# Fitting a nanobody to a molluscan nuclear receptor domain

A surface rich in arginine and lysine poses a chemical problem: its charges are well solvated, and a binder must compensate for the water it displaces. The site considered here, on a nuclear receptor domain-containing protein from Mollusca, combined a basic helix with an exposed strand and a patch of asparagine and glutamine side chains.

Target sequence: MATDIVTAERPVNCKKSDAVCLVCGDRASGKHYGVLSCDGCRGFFKRSIRRNLDYVCKESGACVVDIARRNQCQACRFRKCLDMKMNKDGE

Starting binder, a 126-residue nanobody: DVQLVESGGGLVQAGGSLRLSCAASGFTSRSDVDYWGRQAPGKGREWVSGIDYFGRSTAYASSVKGRFTISRDNAKNTLYLQMNNLKPEDTALYYCVKEVDDDDYDDDDDGYIEYWGQGTQVTVSS

Predicted complex (target, then binder):
């Protein structure tokens, strides 16, 4: 019974803003384009779909997307937005 | 004072080539993303190409892919666009754009500021 230790109560002292961005792990500001995300990734996704450019990663195509590195490869940041199901219709 | 100055435009025959340059000054960020945009007469602005600071990714509009090549020289603070096999449809005023982090992002969705140059004219005759 691996799931029978699920507690009946959640810690009530957790802040609502403790959620993390599913793209980069930064503090999430809410659900944007259907996905819990930070303001940075929300803005990045918005600009990316508006600009309609074809991104190409010049590295391995698997660059790490976290707080420290999310600005180092736009191709991989955008790919992760899509992998996490960010969608222009998801609001 | 920040400044972006484009150069290298001109009149060229279809099938020809041009190399645009954009000299940047007054910028201190080392994480900025650079773009080229263009605007044909009577039309809206169109994004053409982009490159991140370290060149780990590039981006192109489908209409220029395979013909245009973006590059940057960070030691000279200069952005380039090599344009080959030019077509009359490429006629436009070409702008460089520098996207930098904005520490005043709390009133803006994006958290970035875009700086635009004045543009350099490219005219492709048939």
């Amino acid at each position: 019974m691996a799931t029978d230790i699920v507690t009946a109560e959640r810690p009530v002292n957790c802040k609502k803003s403790d959620a993390v961005c599913l793209v980069c792990g930064d503090r999430a500001s809410g659900k944007h384009y259907g996905v819990l995300s930070c303001d940075g990734c929300r803005g990045f996704f918005k600009r990316s779909i508006r600009r309609n450019l074809d991104y190409v990663c010049k590295e391995s195509g698997a660059c790490v997307v976290d707080i420290a590195r999310r600005n180092q490869c736009q191709a991989c940041r955008f790919r992760k937005c899509l992998d996490m199901k960010m969608n222009k219709d998801g609001e | 004072d920040v400044q972006l100055v484009e150069s290298g435009g001109g009149l060229v025959q279809a099938g020809g080539s041009l190399r645009l340059s954009c000299a940047a000054s007054g910028f201190t960020s080392r994480s900025d993303v650079d773009y080229w945009g263009r605007q044909a007469p009577g039309k809206g602005r169109e994004w053409v190409s982009g490159i991140d600071y370290f060149g780990r990714s590039t981006a192109y509009a489908s209409s220029v892919k395979g013909r245009f090549t973006i590059s940057r020289d960070n030691a000279k603070n200069t952005l380039y666009l090599q344009m080959n096999n030019l077509k009359p449809e490429d006629t436009a005023l070409y702008y460089c754009v520098k996207e930098v982090d904005d520490d005043d992002y709390d009133d803006d969705d994006d958290g970035y500021i875009e700086y635009w140059g004045q543009g350099t004219q490219v005219t492709v005759s048939s």

Every structure and binding outcome described here came from computation rather than experiment. Residues are numbered sequentially along each chain, not by an antibody scheme. Each round made substitutions in the best binder so far, called the template.

## Round 1: T58→R and A59→W

In the binder's CDR2, T58 made a backbone hydrogen bond with target V56, and A59 rested against target L53 and Y55. Swapped into the template, T58→R and A59→W greatly impaired predicted binding. The variant could not be placed reliably, perhaps because the larger side chains crowded the target strand.

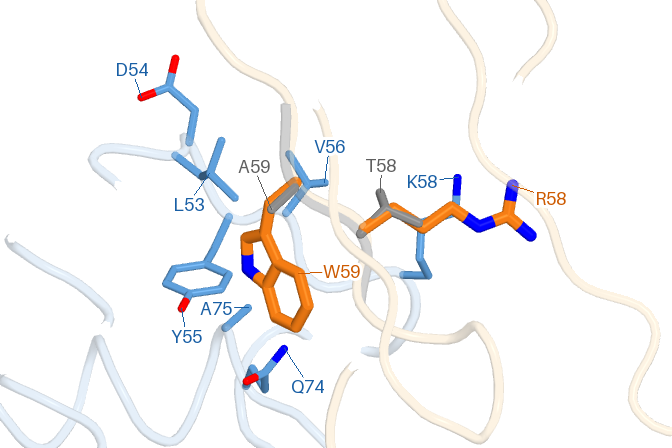
T58→R and A59→W are overlaid on the earlier pose, with old side chains gray, new ones orange and target residues, including L53, Y55 and V56, blue. Dashes in these pictures mark polar contacts in a single prediction; only those that persist from model to model count as bonds in the text.

## Round 2: D109→E and Y112→Q

In CDR3, the backbone of D109 hydrogen-bonded to target R42, while Y112 lay against target R47. What D109→E and Y112→Q produced was much weaker predicted binding. The binder adopted a different pose, with the E109 backbone bonded to target R50 and Q112 lacking a steady partner. Losing an aromatic face against arginine may have contributed.

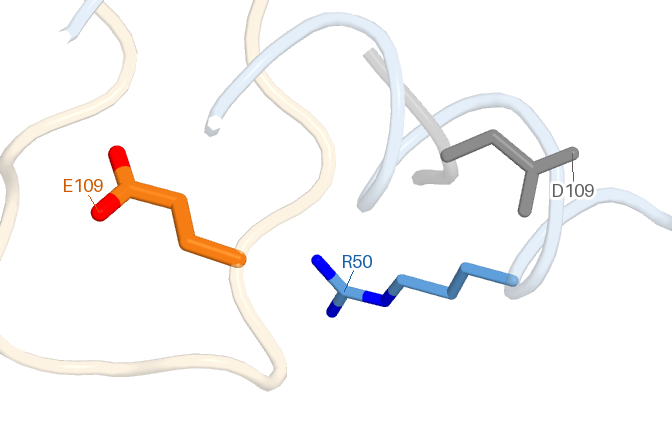
D109→E is shown near target R50, with the old binder laid onto the new pose.

## Round 3: D108→Y and E114→D

Binder D108 grazed target R42, and E114, also in CDR3, formed a salt bridge with target R51. D108→Y and E114→D left the binder's modelled hold far looser, with no dependable pose. Aspartate keeps glutamate's charge but is one methylene shorter, so it may have fallen short of R51.

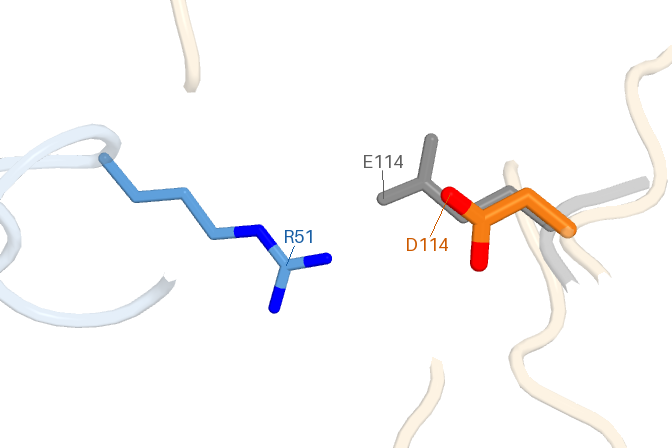
E114→D is overlaid on the earlier pose beside target R51.

## Round 4: A59→P and D110→P

Binder A59 touched target L53 and Y55, while D110 in CDR3 sat against G43 of the target helix. Benchmarked against the template, the variant with proline at both positions ranked far lower for predicted binding. No clear complex emerged. Proline restricts the backbone and lacks an amide hydrogen, which could have distorted either segment.

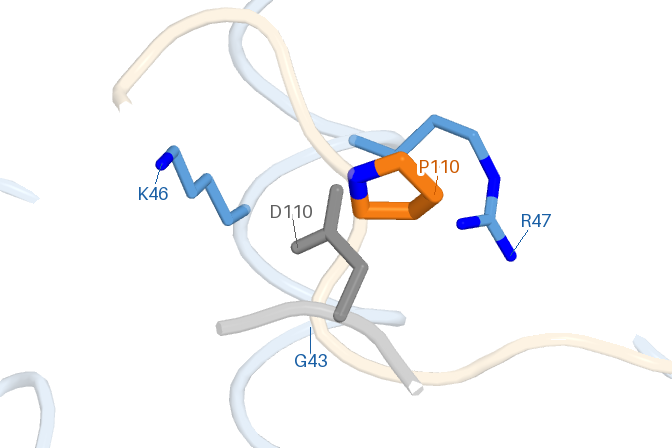
D110→P is shown with target G43, K46 and R47.

## Round 5: Y35→S and A59→W

Y35 in CDR1 hydrogen-bonded to target R51 and Q74 and leaned on R51 and L53, the leucine that binder A59 also touched. Introducing Y35→S and A59→W sharply impaired computed binding and left the pose uncertain. Serine probably could not span tyrosine's contacts, although tryptophan had also been present in the first round's loss.

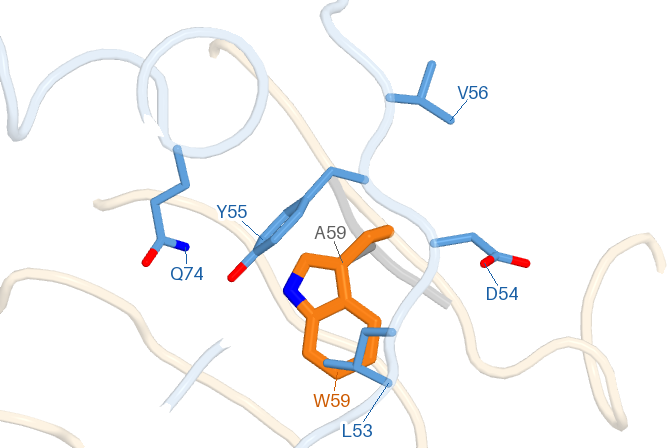
A59→W is overlaid on the earlier pose near target L53, Y55 and Q74.

## Round 6: D109→K and E114→V

Binder D109 met target R42 through its backbone, and E114 paired with target R51. D109→K and E114→V produced far weaker predicted binding, and no trustworthy arrangement was found. Removing two acids while adding a lysine plausibly made CDR3 a poorer match for the basic helix.

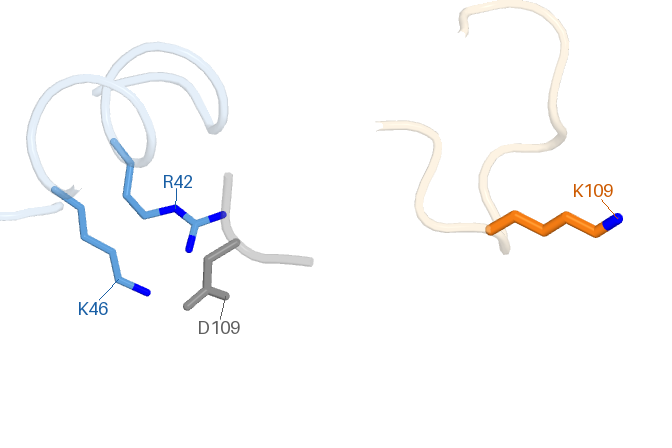
D109→K is overlaid on the earlier pose beside target R42 and K46.

## Round 7: R56→N and D101→E

R56 in CDR2 shared a backbone hydrogen bond with target K58, lay along E59, Q72 and C73, and hydrogen-bonded to Q72. Binder D101 only brushed target N71. R56→N and D101→E left the expected hold much looser. The pose was unresolved, but asparagine was probably too short to cover the surface that arginine had.

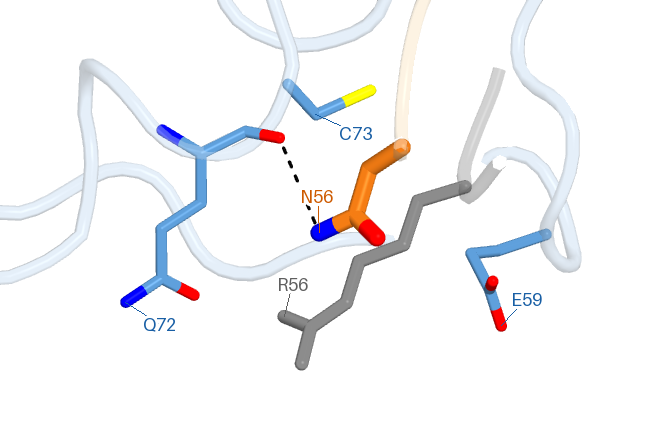
R56→N is shown with target E59, Q72 and C73.

## Round 8: E99→T and D110→R

E99 in CDR3 formed salt bridges with target R47 and R51, and binder D110 adjoined target G43. Against the template, the E99→T and D110→R variant ranked far lower for predicted binding. It had no reliable pose, a likely cost of removing a bridging carboxylate and bringing arginine toward a positive surface. The starting design remained the template.

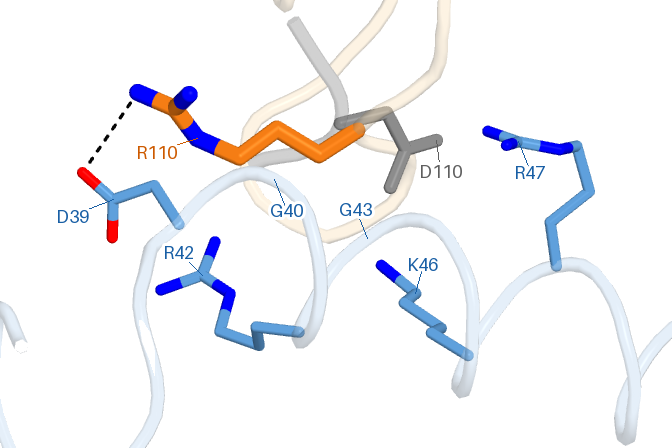
D110→R is shown among target residues including R42, G43, K46 and R47.

## Round 9: S31→N and V33→I

In CDR1, S31 had no steady target contact, and V33 touched target Q74. Swapped into the template, S31→N and V33→I boosted predicted binding, and both were carried forward. N31 just reached target N71, while I33 kept the contact with Q74. Slightly larger side chains may have filled the space better, though neither substitution was tested alone.

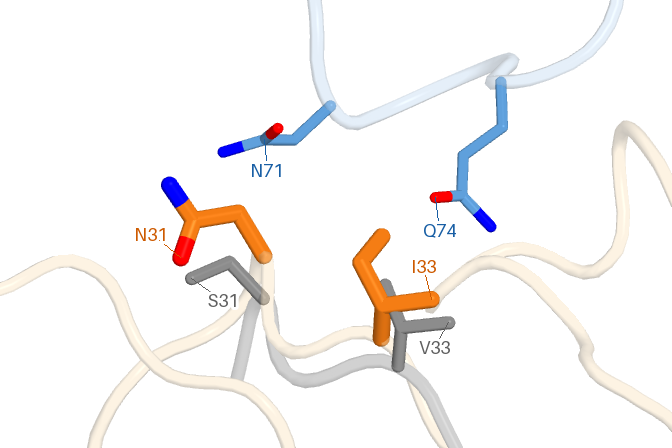
S31→N and V33→I are shown with target N71 and Q74.

## Round 10: R30→I and F54→Y

R30 in CDR1 lacked a steady partner, while F54 in CDR2 rested on target Q72. What R30→I and F54→Y produced was tighter predicted binding, and both entered the template. Y54 stayed against Q72, which I30 touched lightly. Elsewhere, binder N31, R56 and Y105 gained packing against target N71, C73 and G40, respectively. The loops may have settled more closely, and shedding a positive charge may have suited this basic target.

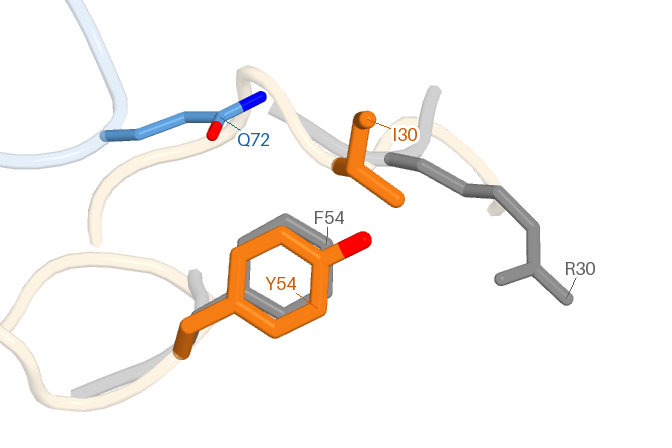
R30→I and F54→Y are shown with target Q72.

## Round 11: I33→T and D107→E

Binder I33 now contacted target N71 as well as Q74, while D107 in CDR3 lay near the like-charged target D39. I33→T and D107→E left the modelled hold far looser. T33 kept only Q74, and E107 grazed target R42. Binder N31 and Y105 also lost their packing against target N71 and G40. The smaller, more polar threonine may have supported this patch less well.

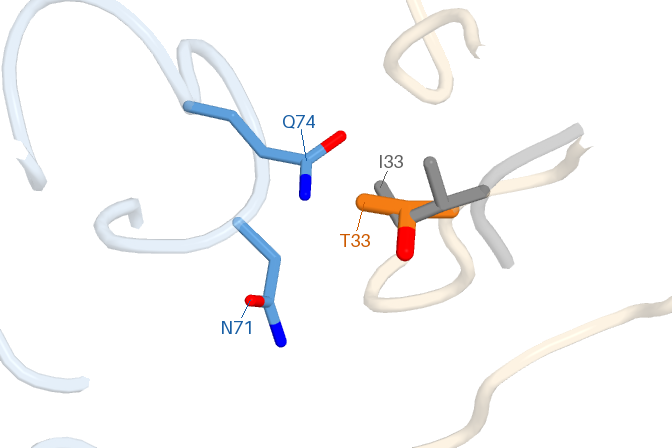
I33→T is shown with target N71 and Q74.

## Round 12: I33→R and S57→D

Binder I33 lay against target N71 and Q74. S57 in CDR2 nestled against target C73 and A75 and hydrogen-bonded to the backbone of Q74 and A75. Benchmarked against the template, the I33→R and S57→D variant ranked far lower for computed binding. No convincing pose emerged, suggesting that one or both snug sites could not accommodate a larger, charged group.

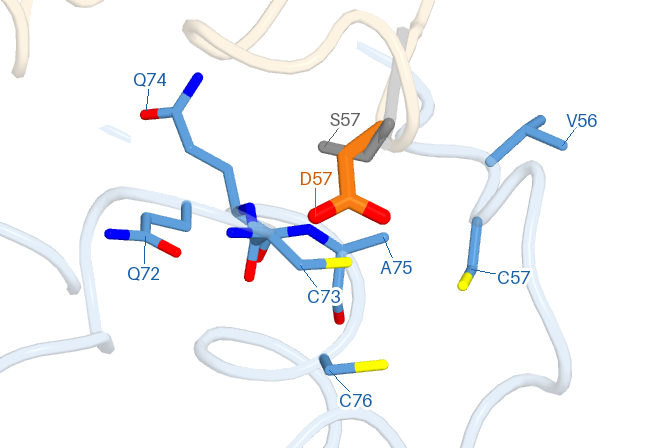
S57→D is overlaid on the earlier pose near target C73, Q74 and A75.

## Round 13: T28→I and D106→Y

Neither T28 in CDR1 nor D106 in CDR3 touched the target steadily. Introducing T28→I and D106→Y did not appreciably alter predicted binding, and the template was kept. I28 remained without a partner, Y106 brushed target D39, and binder Y105 lost its packing against target G40. Both substituted positions seemed peripheral.

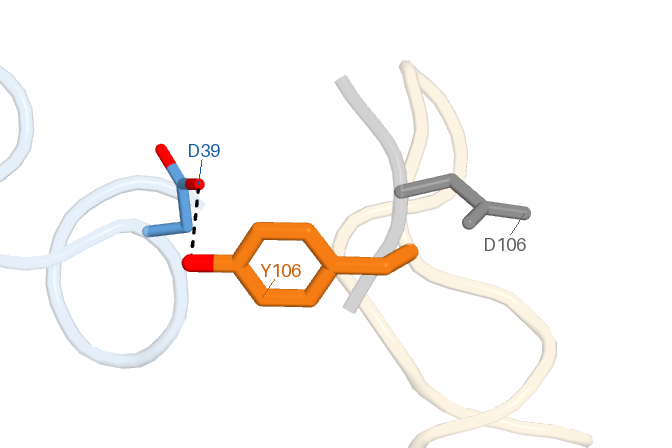
D106→Y is shown with target D39.

## Round 14: R56→Y and A59→G

Binder R56 engaged target K58, E59, Q72 and C73, while A59 met target L53 and Y55. R56→Y and A59→G produced much weaker predicted binding, with no well-defined complex. A rigid ring may not have followed arginine's path, and glycine would have removed a packing methyl group while loosening the backbone.

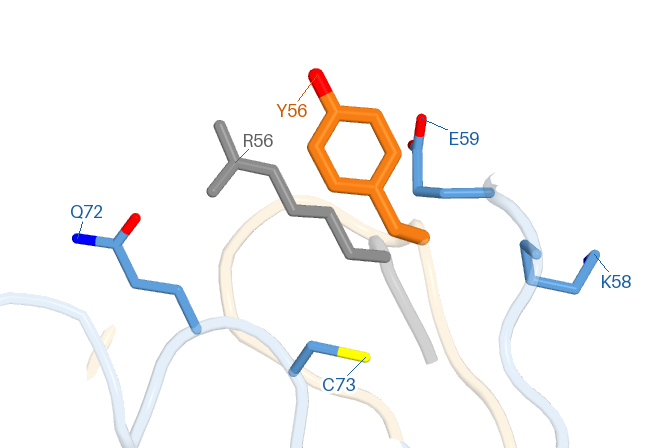
R56→Y is overlaid on the earlier pose with target K58, E59, Q72 and C73.

## Round 15: A59→M and Y112→I

Binder A59 touched target L53 and Y55, and Y112 lay on target R47 while hydrogen-bonding to R50. A59→M and Y112→I left the predicted hold looser, though less drastically than the earlier losses. M59 kept alanine's contacts and reached target Q74, while I112 retained R47 but lost the bond to R50. That lost bond, or crowding by methionine, may have outweighed the added contact.

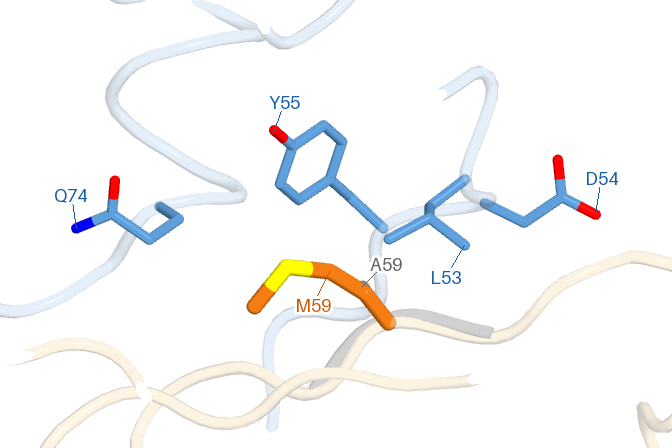
A59→M is shown with target L53, D54, Y55 and Q74.

## Round 16: Y54→N and R56→L

Binder Y54 and R56 both pressed against target Q72, to which R56 also hydrogen-bonded. Compared with the template, the Y54→N and R56→L variant ranked far lower for predicted binding. N54 had no steady contact, and L56 kept arginine's backbone bond and packing but not its bond to Q72.

Elsewhere, binder N31 and I33 lost their packing against target N71, and D110 lost a salt bridge to target R42. Binder D52 gained contact with target Q74, and D109 and E114 formed salt bridges with target R42 and R50, respectively. These gains apparently could not offset the losses around target N71 and Q72.

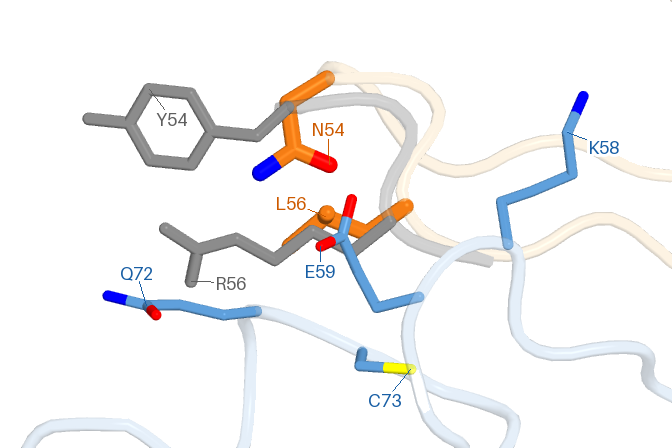
Y54→N and R56→L are shown with target K58, E59, Q72 and C73.

## The final design: R30→I, S31→N, V33→I and F54→Y

The best design was the template established in round 10. It had a confidently modelled interface and ranked far above the starting binder for predicted binding.

Final sequence: DVQLVESGGGLVQAGGSLRLSCAASGFTSINDIDYWGRQAPGKGREWVSGIDYYGRSTAYASSVKGRFTISRDNAKNTLYLQMNNLKPEDTALYYCVKEVDDDDYDDDDDGYIEYWGQGTQVTVSS

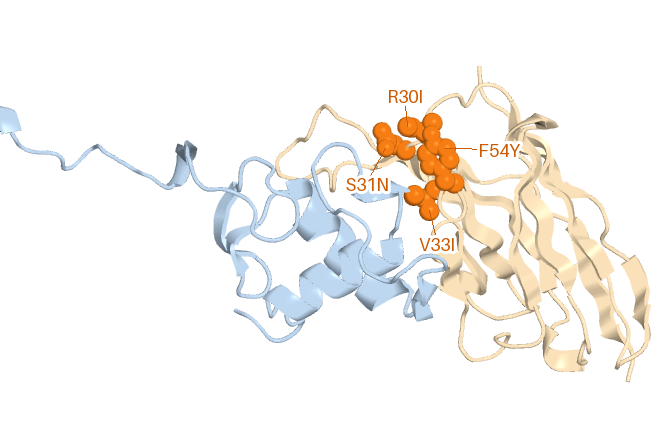
The final complex is shown with the target pale blue, the binder pale orange and the side chains changed from the start as orange spheres.

Because substitutions came in pairs, the preferences of individual positions remained inferences. Opposite the target's basic helix, the predictions favored acids in CDR3: E99 for target R47 and R51, D110 for R42 and K46, and a full-length glutamate at 114 for R51. Aromatic residues complemented them, with binder Y35 and W47 against target R51 and L53, and Y112 against target R47 and R50.

Along the target strand, the models favored backbone pairing through binder R56, T58 and Y60, with a small alanine at 59. Around target N71 to A75, where the improvements arose, they favored a hydrophobic isoleucine at binder position 33 alongside N31, an aromatic Y54 together with I30, a long hydrogen-bonding arginine at 56 and a compact serine at 57.

The predictions argued against positive charge facing the helix, shortened or missing bridging acids, proline in contacting segments, bulk at binder position 59 and charge at 33 or 57. They favored modest refinements of shape in CDR1 and CDR2 that left the existing polar contacts intact.